Mutating a nanobody against GvpO

GvpO is a gas vesicle synthesis protein, here from Eubacteriales, and this sequence may represent just one domain of it. The site was a largely hydrophobic patch where a helix lies beside a beta strand.

Target sequence: MNIIEVVSTVEKFFSDVLKRPGVIVGILRDQDLWKVQIEVAEEVEYMRKRAQDDLLAMYEVTVNNDLEILAFERKYLRERDSTDIGKT

Starting nanobody: QVQLVESGGGLVQPGGSLRLSCAASGFTDDINTMAWFRQAPGKEREGVSWLFIDFDATTYVDSVKDRFTISRHNANNTVYLQMNMLKPEDTAIYYCAALESETPSFLKEDYNYWGQGTQVTVSS

Structure prediction before any mutation:
């Protein structure tokens, strides 16, 4: 019904609560739940130890029909590639 | 074995304040979320506040936002819930909970460890 509200909910959570603004890269409907995929620059101890500034983490965020976030799971890390350059 | 012990509950008048403490022991490096839940008489246990350790971030259910503050003191493994401007609607048993997982969650069913609860009563 309201994909725009789901996207906004996830974007605001990452920007305002987690302080990690990201880019939505996918949205799936799974039964009564939304699975929202968001990529963020990962600023955790793991990346600092590796001296890498260009890793992206993708999170899959589970959202219900009431726009409540239920969980968020890091699904992968990837290196930023040439197609990402214009997206900052 | 992770153990959680709550304290600091009690009887307080509307508008008053309480600070709940959750003393935690037996933690491994894998705890990534600490949370407070509450259960009012005749109702289901509901979330109140969450602390996402890896993100150094906190969030709250709307009904307590700007009145409650969750915090953590690493030196003594204690999580606090500062409750200000208390209302009769805040009356409940308050539970500390911990999630030993790399996947943060808001769902009570995902939490591994629970304290015994501490009663908070707000009444004139």
């Amino acid at each position: 019904m309201n994909i725009i509200e789901v996207v906004s909910t996830v974007e605001k959570f990452f920007s305002d609560v987690l302080k990690r603004p990201g880019v939505i890269v996918g949205i799936l409907r799974d039964q009564d739940l939304w699975k929202v995929q968001i990529e963020v620059a990962e600023e955790v101890e793991y990346m600092r130890k590796r001296a890498q500034d260009d890793l992206l983490a993708m999170y899959e965020v589970t959202v219900n029909n009431d726009l409540e976030i239920l969980a968020f799971e890091r699904k992968y890390l990837r290196e930023r590639d040439s197609t990402d350059i214009g997206k900052t | 074995q992770v153990q959680l012990v709550e304290s600091g509950g009690g009887l307080v008048q509307p508008g008053g304040s309480l600070r709940l403490s959750c003393a935690a022991s037996g933690f491994t490096d894998d705890i990534n979320t600490m949370a407070w839940f509450r259960q009012a008489p005749g109702k289901e246990r509901e979330g109140v506040s969450w602390l996402f350790i890896d993100f150094d971030a906190t969030t709250y259910v709307d009904s307590v936002k700007d009145r409650f503050t969750i915090s953590r003191h690493n030196a003594n493994n204690t999580v606090y819930l500062q409750m200000n401007m208390l209302k009769p609607e805040d009356t409940a048993i308050y539970y500390c909970a911990a999630l030993e997982s790399e996947t943060p969650s808001f769902l009570k069913e995902d939490y591994n460890y629970w304290g015994q609860g501490t009663q908070v009563t707000v009444s004139s």

Residues are numbered sequentially along each chain, without an antibody numbering scheme. All structures and binding effects described here came from computer prediction rather than laboratory experiments.

The nanobody's CDR2 loop initially covered target residues including Phe13, Val17, Leu18 and Phe72, while CDR3 ran along target Ile69 to Glu73. Each mutant was built from and compared with the template, meaning the best design up to that point. Mutations always refer to the nanobody.

The first mutation, T103V, replaced a CDR3 threonine that rested against target Glu73. It was predicted to be strongly deleterious, leaving no reliable binding pose. Valine has threonine's shape without its hydroxyl, and the contacts did not explain why that mattered so much.

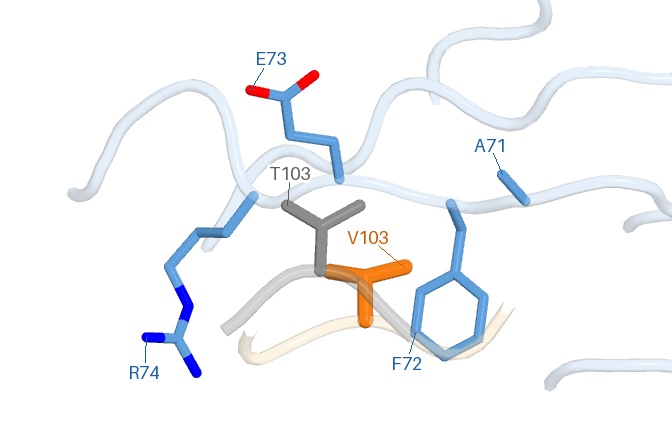
T103V near target Phe72, Glu73 and Arg74, with the old side chain in gray, the new one in orange and target residues in blue. The close-ups each come from a single predicted structure, whose polar contacts are dashed; the description keeps to bonds found in a majority of the models.

F106G removed a CDR3 ring that touched target Phe13, Ile69 and Leu70, at a position whose backbone hydrogen-bonded to that of Leu70. The modelled interface deteriorated sharply, and placement became uncertain. Glycine probably cost both hydrophobic contact and loop rigidity.

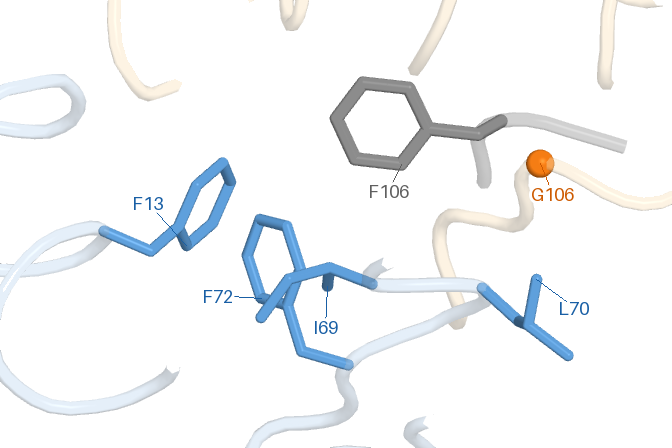
F106G beside target Phe13, Ile69, Leu70 and Phe72.

T59V/L107F changed CDR2's Thr59, which contacted target Val17, and CDR3's Leu107, which contacted target Leu70. The pair was predicted to be highly deleterious. With no dependable pose, the blame could not be divided between a lost hydroxyl and an added ring.

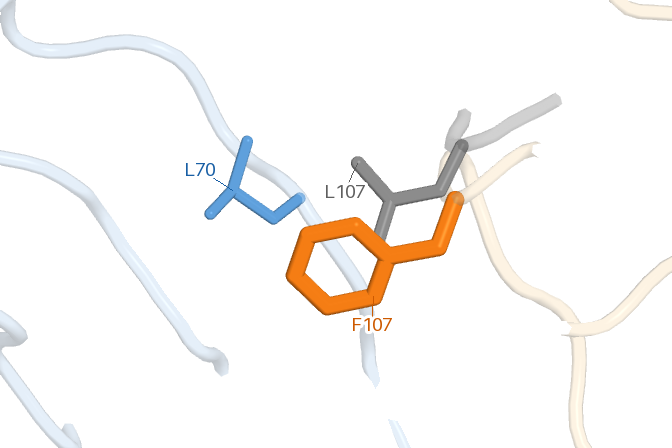
L107F next to target Leu70.

F55A/L107R altered the same leucine and CDR2's Phe55, which nestled among target Leu18, Arg20, Tyr59 and Phe72. The modelled interface was far poorer, with no convincing docking. Stripping away a ring and placing a charge by a leucine could each have spoiled hydrophobic packing.

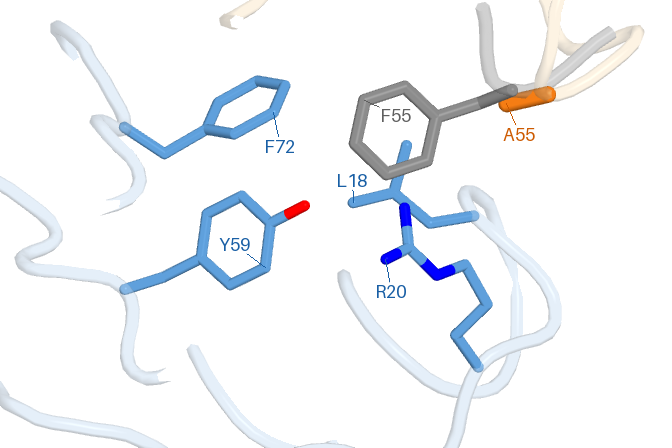
F55A among target Leu18, Arg20, Tyr59 and Phe72.

F55Y/F106S added a hydroxyl to that CDR2 ring and exchanged the ring over target Leu70 for serine. The predicted effect was severely deleterious, and the pose was unresolved. Both mutations brought polarity to greasy surfaces, a possible cause.

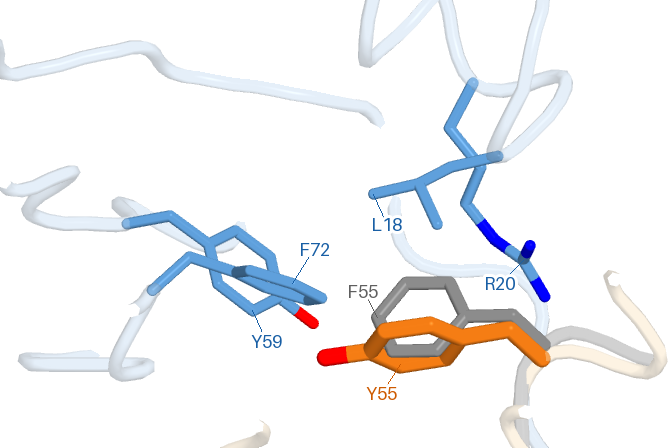
F55Y, overlaid on the template's pose, with target Leu18, Arg20, Tyr59 and Phe72.

F55P/F106L replaced the same phenylalanines with nonpolar residues. The modelled interface deteriorated greatly, yielding no trustworthy arrangement. Hydrophobicity alone was apparently insufficient, and proline may also have distorted CDR2.

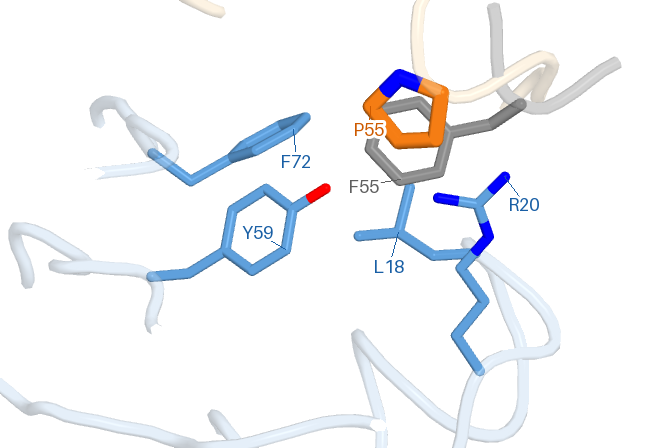
F55P facing target Leu18, Arg20, Tyr59 and Phe72.

T103V/F106V put valines at the threonine beside target Glu73 and the phenylalanine over target Phe13, Ile69 and Leu70. This was predicted to be beneficial, and the mutant became the template. Val103 still touched Glu73, while Val106 kept the packing and backbone bond with Leu70 but gave up Phe13 and Ile69. In CDR2, Ala57 gained contact with target Val17. Valine favors extended backbones, which may have suited pairing with the target strand. Since T103V alone had fared badly, its effect evidently depended on position 106, though F106V was never tried alone.

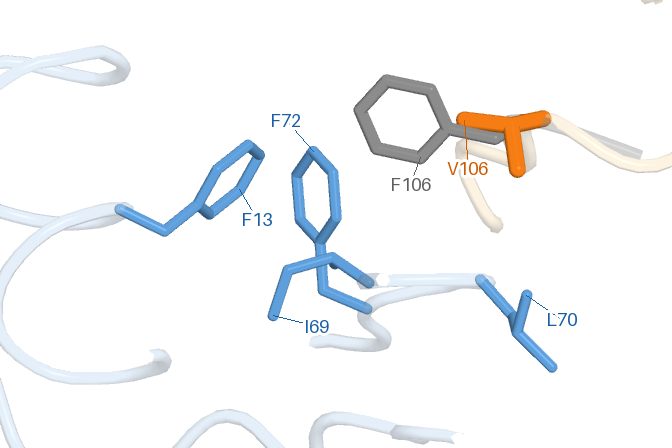
F106V with target Phe13, Ile69, Leu70 and Phe72.

V106F/N112D restored the ring against target Leu70 and changed CDR3's Asn112, which had no stable target contact. The prediction was strongly deleterious, with no settled pose. This echoed the earlier pairing of Val103 with Phe106, although the new charge may have contributed.

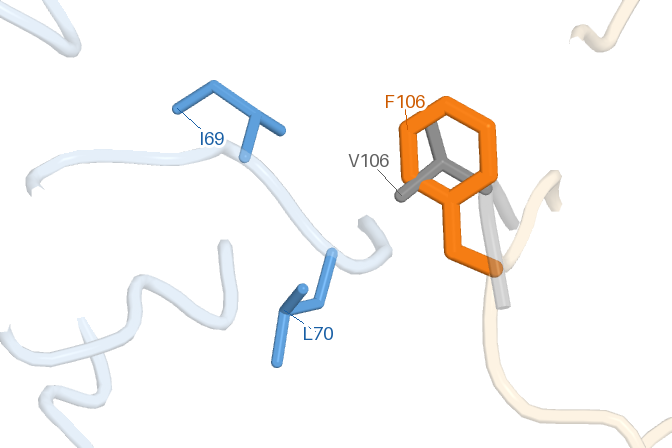
V106F near target Ile69 and Leu70.

In CDR2, A57E/T58F replaced Ala57, lying against target Val17 and Leu18, and Thr58, which only grazed Val17. The modelled interface worsened drastically and could not be reliably located. Glutamate may have been ill suited to those nonpolar neighbors, or phenylalanine too bulky.

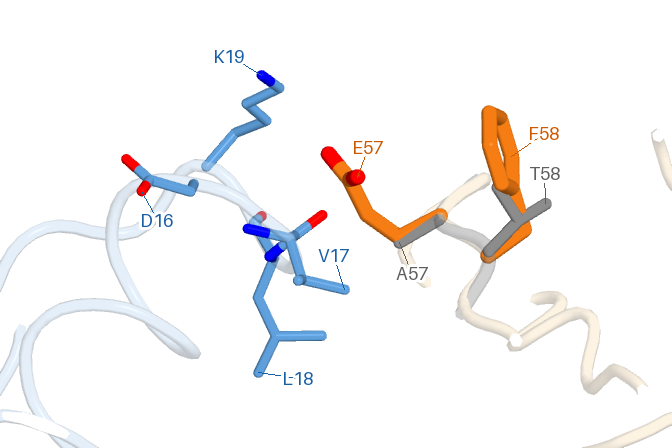
A57E/T58F, overlaid on the template's pose, along target Asp16, Val17, Leu18 and Lys19.

F55W/T58F enlarged both the ring by target Leu18 and Tyr59 and the threonine by target Val17. It was predicted to be very deleterious. No credible pose emerged, perhaps because of crowding at either position.

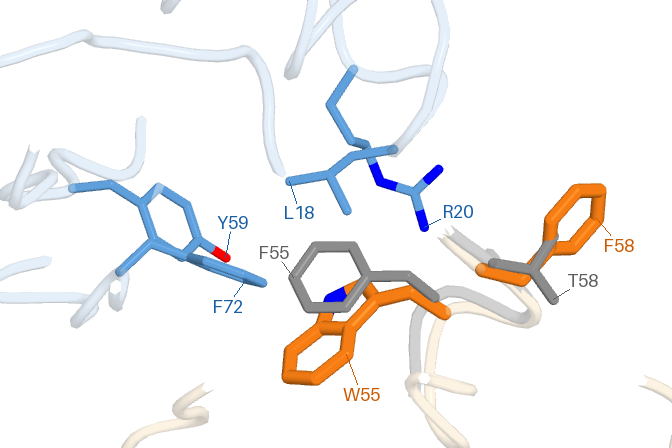
F55W/T58F, overlaid on the template's pose, with target Leu18, Arg20, Tyr59 and Phe72.

F52R/A57V changed CDR2's Phe52, which leaned on target Phe13 and Phe72, and the alanine against target Val17 and Leu18. The modelled interface deteriorated heavily, leaving the orientation in doubt. Burying arginine between aromatic rings may have been costly, and valine may have lacked room.

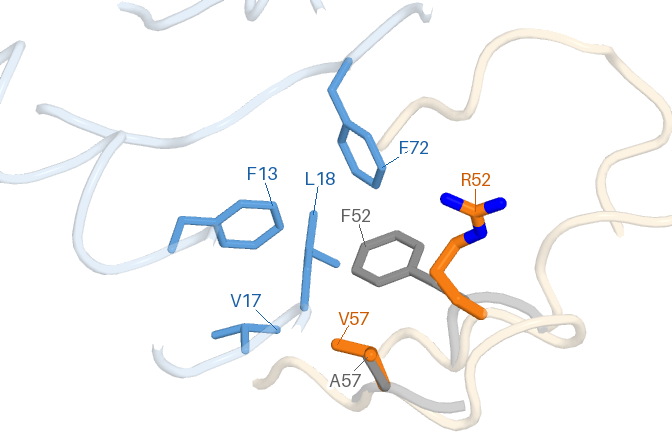
F52R/A57V, overlaid on the template's pose, near target Phe13, Val17, Leu18 and Phe72.

F52R/V103A combined that arginine with a trimming of the valine beside target Glu73. The predicted result was again strongly deleterious, without a well-defined complex. The shared arginine was a plausible cause, but was never isolated.

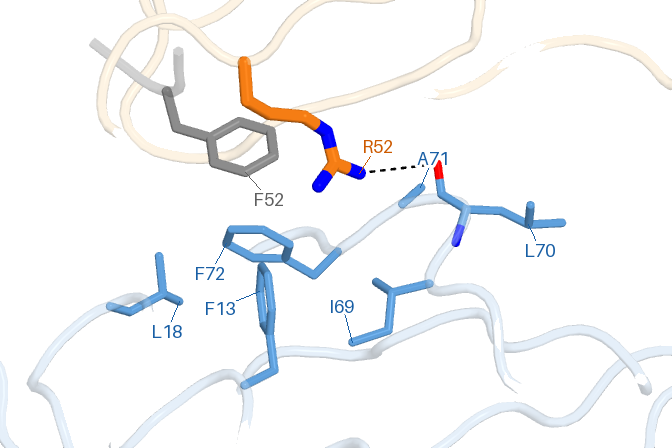
F52R near target Phe13, Leu18, Leu70 and Phe72.

D54N/F55N put asparagines at CDR2's Asp54, which brushed target Arg20, and at the neighboring ring that contacted target Leu18 and Phe72. The modelled interface was much worse, with no secure placement. Losing the ring's packing, the negative charge or both could account for this.

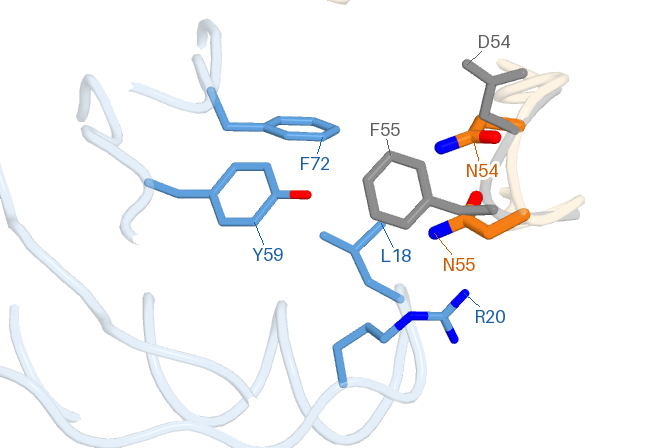
D54N/F55N, overlaid on the template's pose, with target Leu18, Arg20, Tyr59 and Phe72.

D54E/T58A lengthened the acid near target Arg20 and shortened the threonine near target Val17. The modelled interface improved, and both mutations were carried forward. Glu54 formed a salt bridge with target Arg74, despite approaching the like charge of target Glu42, while Ala58 still only skimmed Val17. Glutamate's extra reach offered a likely explanation, though the mutations were not separated.

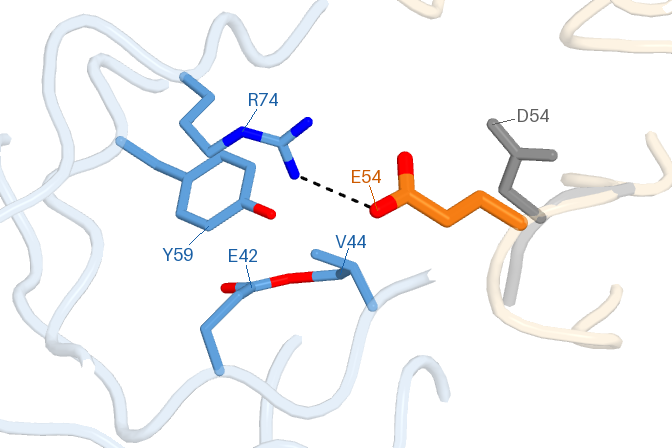
D54E among target Glu42, Val44, Tyr59 and Arg74.

E54T/V106I exchanged that salt-bridging glutamate and enlarged the valine against target Leu70. It was predicted to be highly deleterious. Thr54 made no lasting target contact, whereas Ile106 retained the packing and backbone bond with Leu70. That pointed toward the lost acid, without clearing isoleucine.

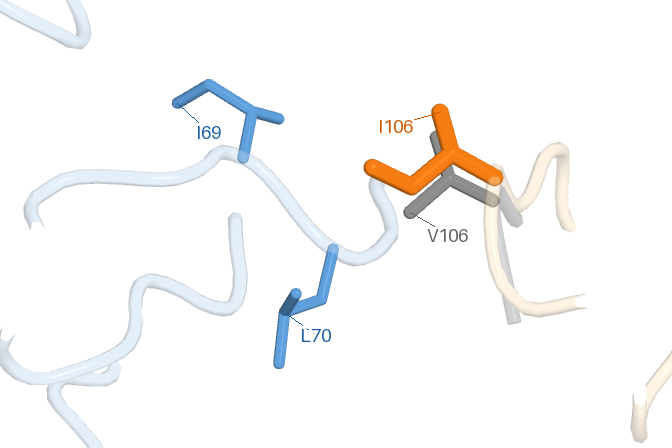
V106I beside target Ile69 and Leu70.

F52Y/S105Y introduced tyrosines at the ring touching target Phe13 and Phe72 and at CDR3's Ser105, which hydrogen-bonded to the backbone of target Leu70. The modelled interface deteriorated sharply. Tyr52 kept Phe72 but lost Phe13, and Tyr105 traded the hydrogen bond for contact with target Ala71. The added packing apparently could not offset those losses.

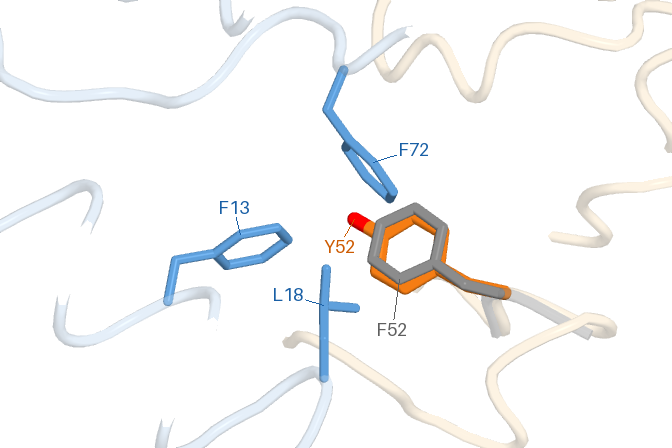
F52Y with target Phe13, Leu18 and Phe72.

V106A shortened the side chain resting on target Leu70. This single mutation was predicted to be strongly deleterious. The backbone hydrogen bond survived but the packing disappeared, suggesting that strand pairing needed side-chain support here.

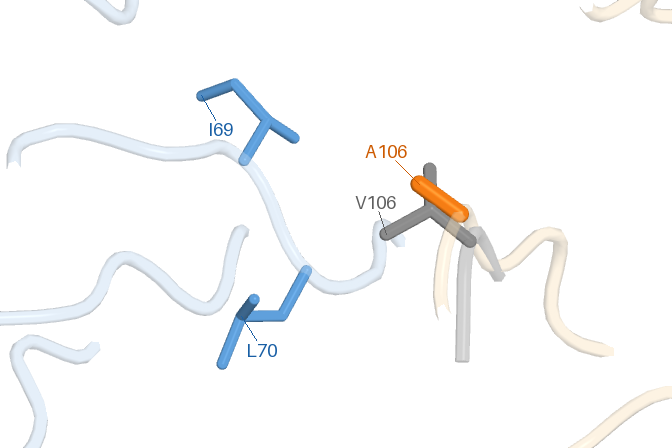
V106A near target Ile69 and Leu70.

P104Y replaced a CDR3 proline that lay against target Phe72 and shared a backbone hydrogen bond with it. It was predicted to be beneficial and was kept. Tyr104 preserved both interactions, although Ala57 lost contact with target Val17 and Ser105 lost its bond to target Leu70. An aromatic ring may have covered Phe72 better, but the contacts alone did not explain the gain.

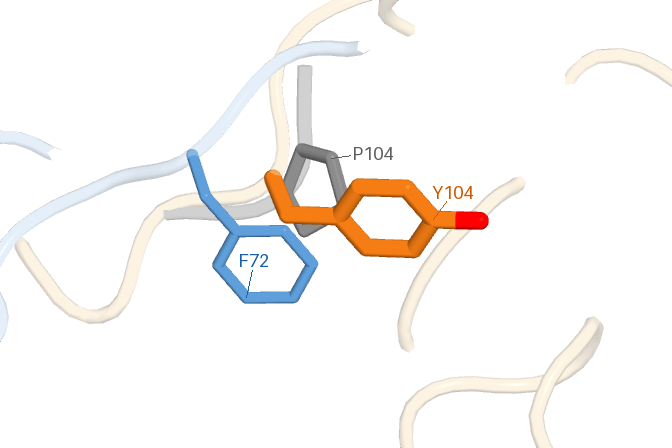
P104Y against target Phe72.

That mutant was the best overall. It carried D54E/T58A/T103V/P104Y/F106V, and its confidently modelled interface was far better than the starting one.

Final nanobody: QVQLVESGGGLVQPGGSLRLSCAASGFTDDINTMAWFRQAPGKEREGVSWLFIEFDAATYVDSVKDRFTISRHNANNTVYLQMNMLKPEDTAIYYCAALESEVYSVLKEDYNYWGQGTQVTVSS

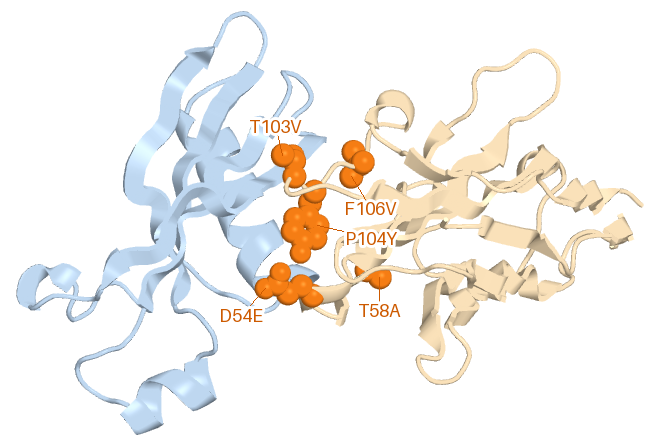
The final complex, with the target in pale blue, the nanobody in pale orange and side chains that differ from the start as orange spheres.

For this target, the predictions favored a hydrophobic CDR2 beside a CDR3 paired with the exposed strand. In CDR2, they favored Phe52 against target Phe13, Leu18 and Phe72, Phe55 among target Leu18, Arg20, Tyr59 and Phe72, and a small Ala57 against Leu18. Glutamate at 54 with alanine at 58 was also preferred, with a caveat: the salt bridge to target Arg74 was not evident in the final model, while the like charge of target Glu42 remained close.

In CDR3, the predictions favored backbone hydrogen bonds from position 104 to target Phe72 and from 106 to target Leu70, supported by packing from tyrosine and valine respectively. Val103 touched target Glu73 and was favored only alongside Val106, while Leu107 added cover on Leu70. The changes to avoid were shrinking 106 to alanine or glycine and, less certainly because they were only tried in pairs, replacing Phe52 or Phe55, adding bulk at 57, 58 or 105, and putting charges against the hydrophobic patch.